Substitutions in a minibinder against a Rahnella PAAR domain-containing protein

The target was a PAAR domain-containing protein from Rahnella, possibly a single domain of it: MTSPLIVTGDTTTHGGTLGEGDMNFYVDGHYAVLTGHGFMCPLCKVRAVFYSGAPNIEINGKQRIRQGDAASCGAKALHKGDGVPEMG

The starting design was an 82-residue minibinder: SSMKIRFNKPQRIKFKDGTELVFPKKGGSKEAKKAKNAMKLFLRLLMKDDGLSDKEIEKEMNKLEVEWKDGVLIVRRKKKNQ

Computed backbone of the complex, before any changes:
Amino acid sequence: MTSPLIVTGDTTTHGGTLGEGDMNFYVDGHYAVLTGHGFMCPLCKVRAVFYSGAPNIEINGKQRIRQGDAASCGAKALHKGDGVPEMG
Amino acid sequence: SSMKIRFNKPQRIKFKDGTELVFPKKGGSKEAKKAKNAMKLFLRLLMKDDGLSDKEIEKEMNKLEVEWKDGVLIVRRKKKNQ
């Protein structure tokens, strides 16, 4: 399965854990991360925010965050896989 | 493994081409059919937004099952080739 959504509990290329999400969009015990959500970046030591996401999709007026989308500090969202290629 | 998706309120998802998906909170068999179809379309559009070709999307969608149970959409990978 492709990684369709970035959710709370996922990480970034700067580390950390994405703790903010849309409480109305529940996925496997987590919430979908959209534009306007952010996290406390452990590398940059600031709260970083995702200001843009997928340009073709709006969820309640916000864009979904994709793997590889950047937060304001440059951290890129990553699906919290095991770091091993996923196989179907 | 499966992915369980719930919307705590009706959700509106808009795509750039004007397509809008509305996910019901709950309902009977009619609403279940609508919710399953909306989820399948949502997954296809997510894959397209991620850059998959139409052929790749169909291949991935054929590996999946979508169910609606008790207000929860369950997306799971089919276990085996038969």

The site centred on two target strands, Phe25 to Val27 and Ile57 to Ile59, and nearby loops. The binder's first and second strands ran alongside them, making backbone hydrogen bonds, while its first helix reached target Pro4, Leu5, Phe25, Ile57 and Arg64. All structures and outcomes here came from prediction, not from measurement.

Candidate 1. The predicted binding outcome for K9Q, with the starting design as the point of comparison, was a wash. Glutamine in this binder loop rested against target Asn24 as lysine had, suggesting that the charge mattered little. The starting design remained the current lead.

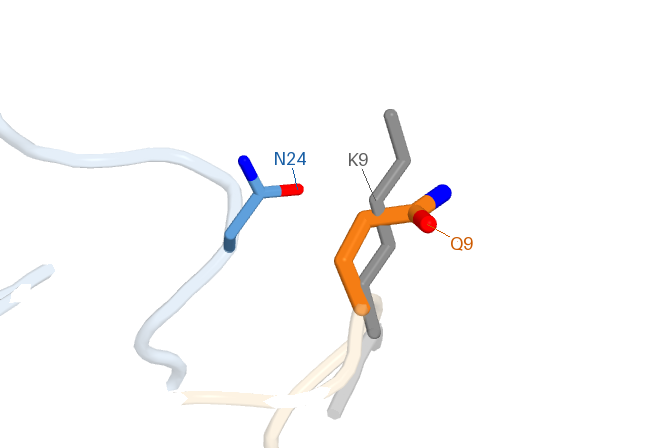
K9Q beside target Asn24, with the old side chain in gray, the new one in orange and the target in blue. In every panel, a dashed line is a polar contact in that particular model; the text counts only contacts that most of the models share.

Candidate 2. When K4M was introduced into the current lead, predicted binding held steady. This first-strand position kept its backbone hydrogen bonds to target Asp28, and methionine added a contact with target Tyr26. The charge again seemed dispensable, but the extra contact brought no advantage, and lysine stayed.

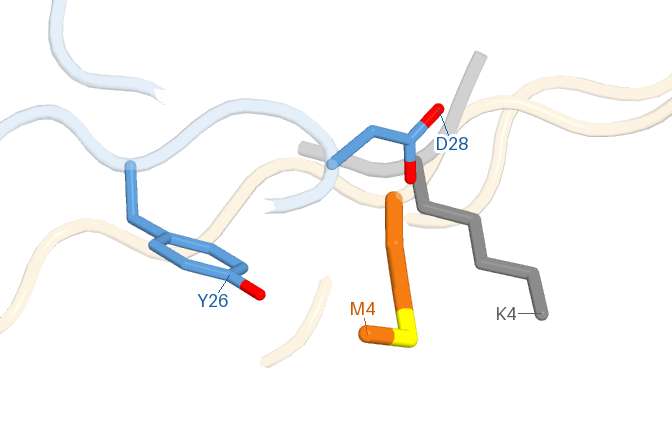
K4M with target Tyr26 and Asp28.

Candidate 3. With F15L, interaction with the target was predicted to be favoured. Binder Phe15, in the second strand, had packed against target Ile57, whereas leucine only grazed Ile57 and its neighbour Asn56. Binder Met3, Asn8 and Phe42 gained contacts with target Met1, Asn24 and Ile57, respectively, although binder Asp49 lost its salt bridge to target Arg64. The smaller side chain may have let the surrounding interface settle. This became the current lead.

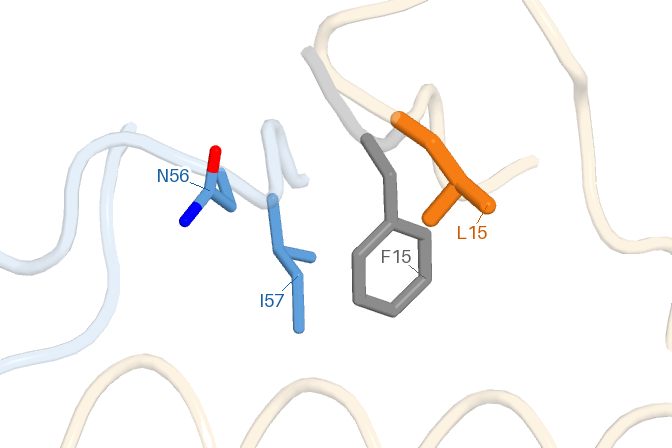
F15L with target Asn56 and Ile57.

Candidate 4. The predicted affinity of D49V, set against the current lead, came out far behind. From the binder helix, Asp49 had lain against target Ala54, Pro55 and Asn56, hydrogen bonding to both the backbone and side chain of Asn56. The variant could not be placed reliably on the target. Valine's side chain cannot make those bonds and suits a helix poorly, and either could have contributed.

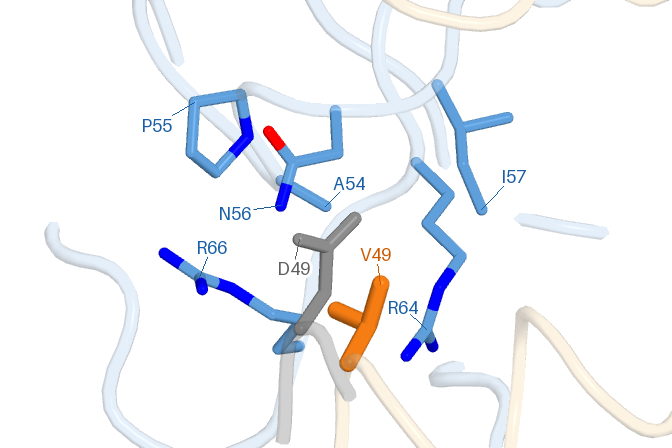
D49V with target Ala54, Pro55, Asn56, Ile57, Arg64 and Arg66.

Candidate 5. After L46W/L64Y, the binder was expected to bind more loosely. In the helix, tryptophan gave up leucine's contacts with target Pro4 and Ile57 and reached target Phe25 and Met87, while binder Phe42 lost touch with Phe25. Binder Tyr64, in the fourth strand, hydrogen bonded to the backbone of target Gly88. The bulky indole may have disturbed the helix packing, but the two substitutions' effects were not separated.

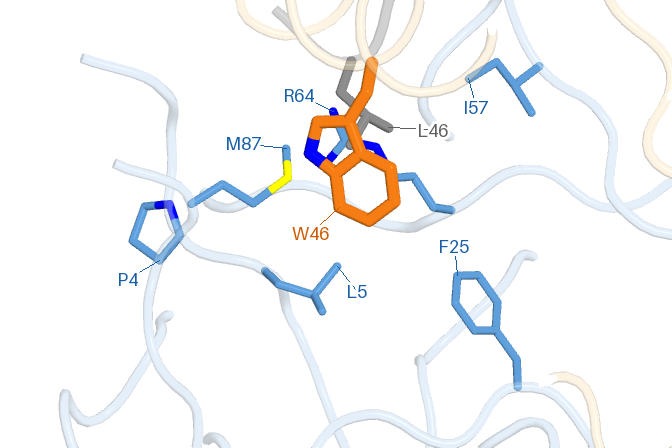
L46W with target Pro4, Leu5, Phe25, Ile57, Arg64 and Met87.

Candidate 6. For F7N, the computed outcome against the current lead was a large loss. Binder Phe7, in the first strand, had packed against target Phe25, and with asparagine no dependable model of the complex emerged. A small polar amide was probably a poor replacement for a ring on this hydrophobic surface.

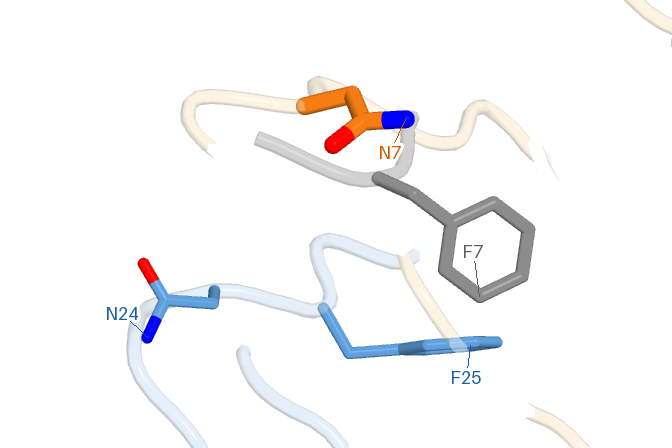
F7N with target Asn24 and Phe25.

Candidate 7. When N8L/F42L was introduced, predicted binding declined. In the binder loop, Leu8 kept backbone bonding to target Asn24 but lost asparagine's hydrogen bond to the backbone of target Met23. In the helix, Leu42 still touched target Ile57 but no longer reached target Phe25. Losing that aromatic contact was a plausible cost, though neither substitution was tested alone.

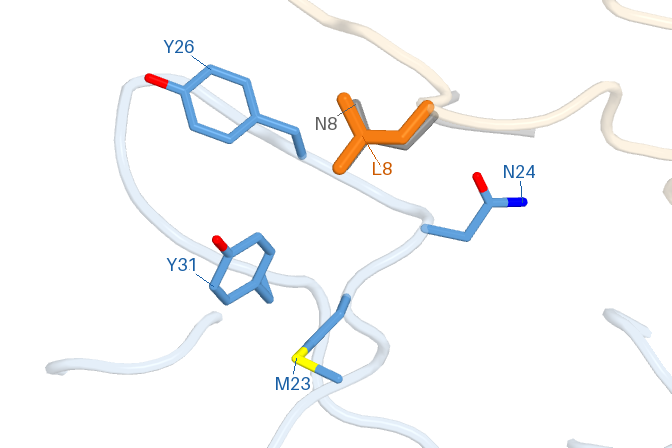
N8L with target Met23, Asn24, Tyr26 and Tyr31.

Candidate 8. With F42M/D49M, interaction was predicted to be strongly disfavoured. The pair removed both the helix's ring against target Phe25 and Ile57 and its carboxylate at target Asn56. The binding arrangement was too uncertain to read new contacts from. The result echoed D49V, although a share may have belonged to F42M.

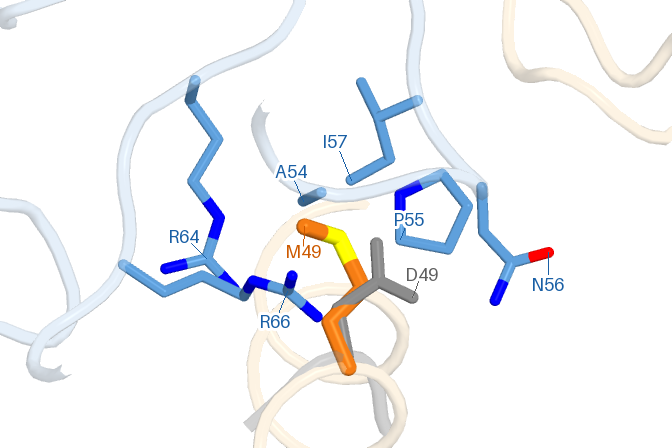
D49M, laid onto the earlier design's pose, with target Ala54 to Ile57, Arg64 and Arg66.

Candidate 9. The modelled affinity of Q11M/L46Y came out behind that of the current lead. In the second strand, methionine exchanged glutamine's hydrogen bonds to target Asn24 and Asn60 for packing against target Asn24, Phe25 and Ile59. Binder Tyr46 bonded to the backbone of target Ser3 and Leu5 but lost leucine's contacts with target Pro4 and Ile57. Either exchange could have been costly.

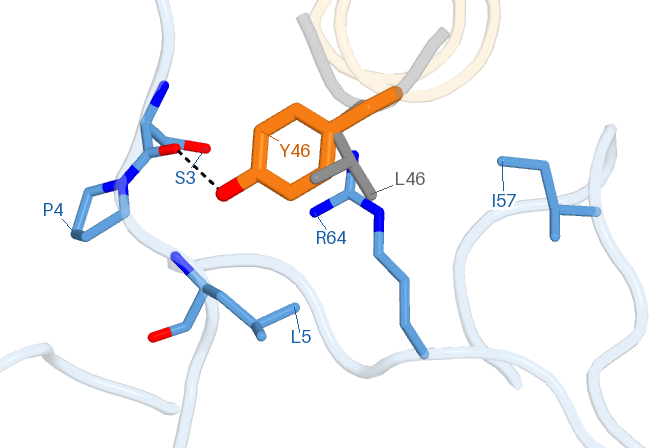
L46Y with target Ser3, Pro4, Leu5, Ile57 and Arg64.

Candidate 10. After K4G, the binder was expected to bind far more loosely. Glycine kept the backbone pairing with target Asp28 but lost the additional hydrogen bond to that residue, and binder Phe42 and Leu46 both came away from target Ile57. Glycine's flexibility may have loosened the first strand, with effects reaching across the interface.

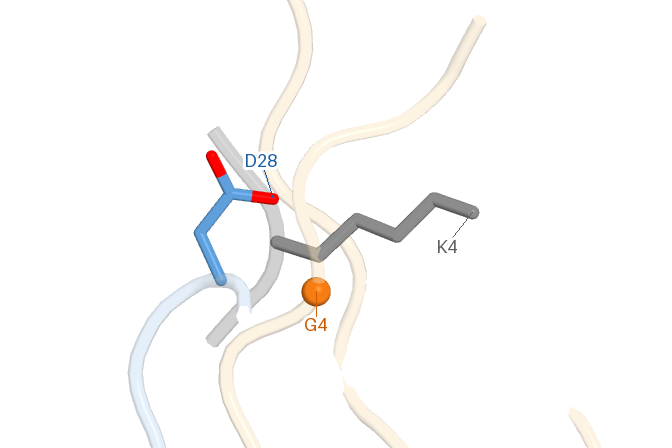
K4G with target Asp28.

Candidate 11. The predicted outcome for L46G, relative to the current lead, was a loss. The backbone hydrogen bond to target Arg64 survived, but leucine's packing against target Pro4, Leu5, Ile57 and Arg64 disappeared. Glycine presumably left that patch uncovered and may also have weakened the helix.

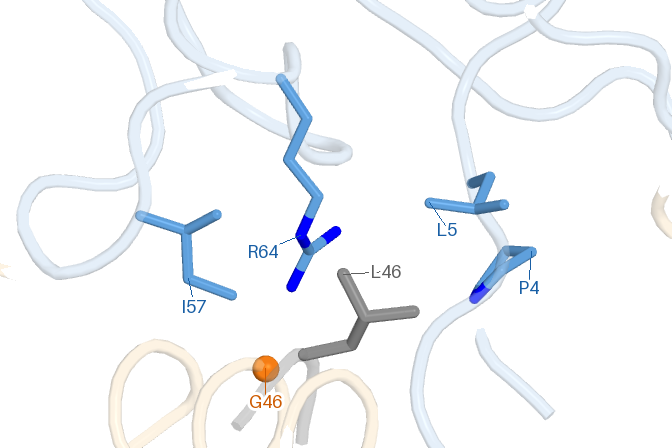
L46G with target Pro4, Leu5, Ile57 and Arg64.

Candidate 12. When N8W was introduced, predicted binding improved. Tryptophan gave up the hydrogen bond to target Met23, kept the loop's backbone pairing with target Asn24, and extended its packing to target Tyr26. Binder Phe7 and Lys9 also gained contacts with Asn24. Laying a broad ring against the tyrosine probably more than repaid the lost bond. This became the current lead, carrying N8W/F15L.

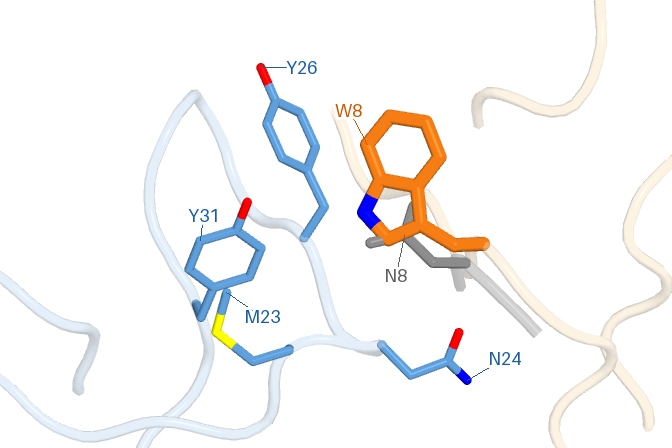
N8W with target Met23, Asn24, Tyr26 and Tyr31.

Candidate 13. With K4S, interaction was predicted to be disfavoured. Serine retained lysine's backbone hydrogen bonds to target Asp28, so the contacts did not explain the decline. Taken with methionine and glycine, the result suggested that this strand position preferred a long side chain, charged or not.

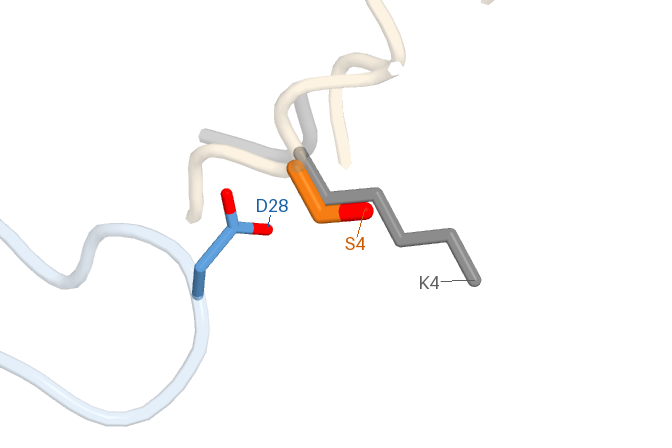
K4S with target Asp28.

Candidate 14. The computed affinity of L46Y, now tried alone, came out behind that of the current lead. Tyrosine hydrogen bonded to the backbone of target Ser3, Pro4 and Leu5 but lost the packing against target Pro4 and Ile57. Binder Trp8 also lost its backbone pairing with target Asn24. The new polar bonds apparently could not offset the poorer fit of a long aromatic side chain.

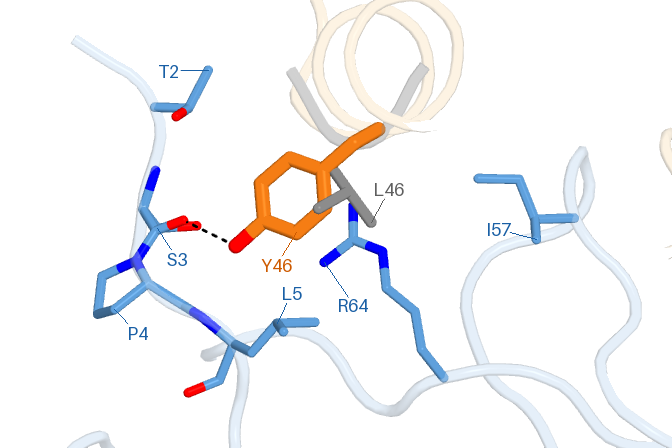
L46Y with target Thr2 to Leu5, Ile57 and Arg64.

Candidate 15. After L45F/L46I, the binder was expected to bind more tightly. In the helix, Phe45 packed against target Ile57 as leucine had, while Ile46 kept target Pro4 and Arg64 but released target Leu5 and Ile57. Binder Leu15 now packed against Ile57 too. The pair may have improved the fit around that residue, though neither substitution could be credited alone. Both were carried into the current lead.

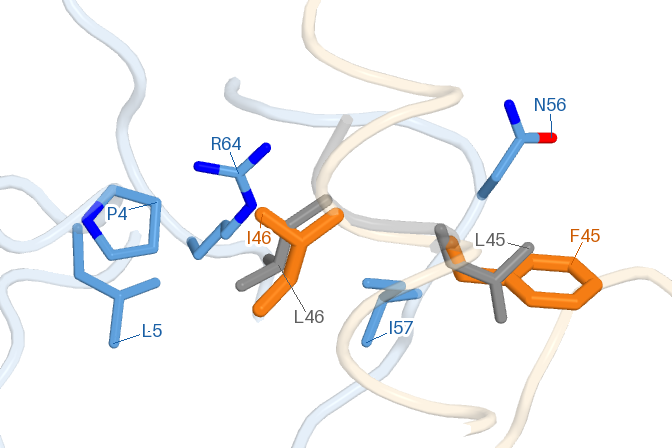
L45F/L46I with target Pro4, Leu5, Asn56, Ile57 and Arg64.

Candidate 16. The predicted outcome for S1E, compared with the current lead, was a wash. Neither serine nor glutamate at the binder's N-terminus made a lasting contact with the target, so the added charge probably had nothing to act on. Serine stayed.

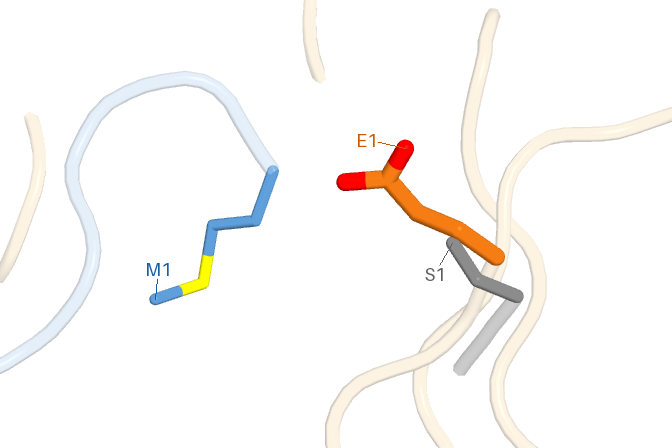
S1E with target Met1.

Candidate 17. When I5Y was introduced, predicted binding declined sharply. Binder Ile5, in the first strand, had packed against target Phe25, whereas tyrosine met target Val27 instead. Binder Lys14 and Asp49 also lost packing against target Glu58 and Pro55, respectively. The larger, more polar ring probably did not fit the space that isoleucine had filled, and it was not kept.

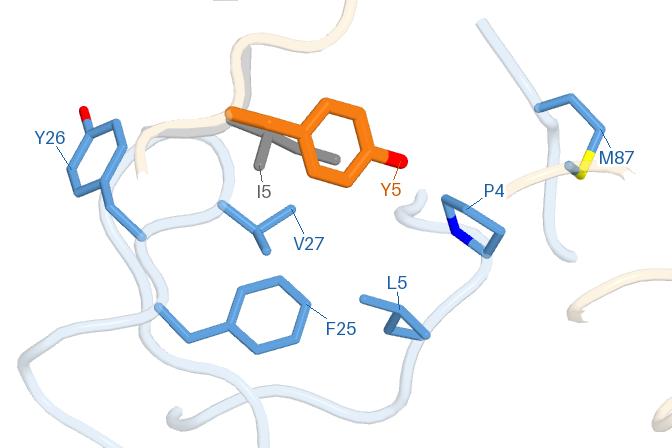
I5Y with target Pro4, Leu5, Phe25, Tyr26, Val27 and Met87.

The best design overall was candidate 15, which carried N8W/F15L/L45F/L46I and was predicted to bind far better than the start: SSMKIRFWKPQRIKLKDGTELVFPKKGGSKEAKKAKNAMKLFLRFIMKDDGLSDKEIEKEMNKLEVEWKDGVLIVRRKKKNQ

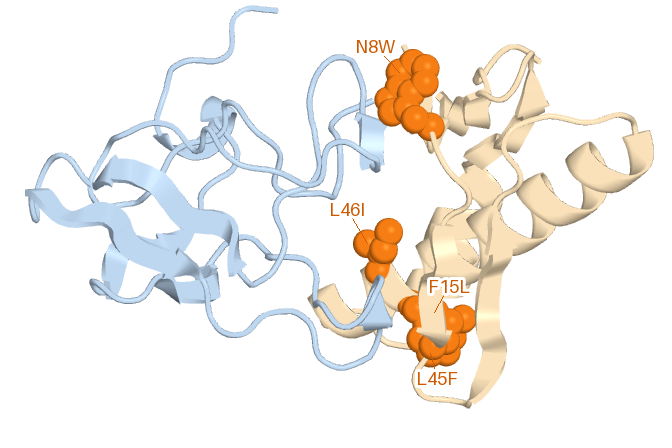
The final complex, with the target in pale blue, the binder in pale orange and the side chains that differ from the start as orange spheres.

The predictions favoured a binder that paired its backbone with target Tyr26 and Asp28 on one side and Asn56 and Glu58 on the other, while covering target Phe25 and Ile57 with hydrophobic side chains. Binder Ile5, Phe7 and Phe42 covered Phe25, and binder Leu15, Phe42 and Phe45 surrounded Ile57. Elsewhere on the binder, the models preferred tryptophan at position 8 against target Tyr26, a long side chain at 4, a medium aliphatic one at 46 against target Pro4, and aspartate at 49 to hydrogen bond with target Asn56. Binder Asp50 formed a salt bridge with target Arg64 but was never varied.

The predictions argued against glycine or serine at binder position 4, tyrosine at 5, asparagine at 7, glycine or a large aromatic at 46, and hydrophobic replacements at 49. New hydrogen bonds were not enough when they came at the expense of well-fitted packing.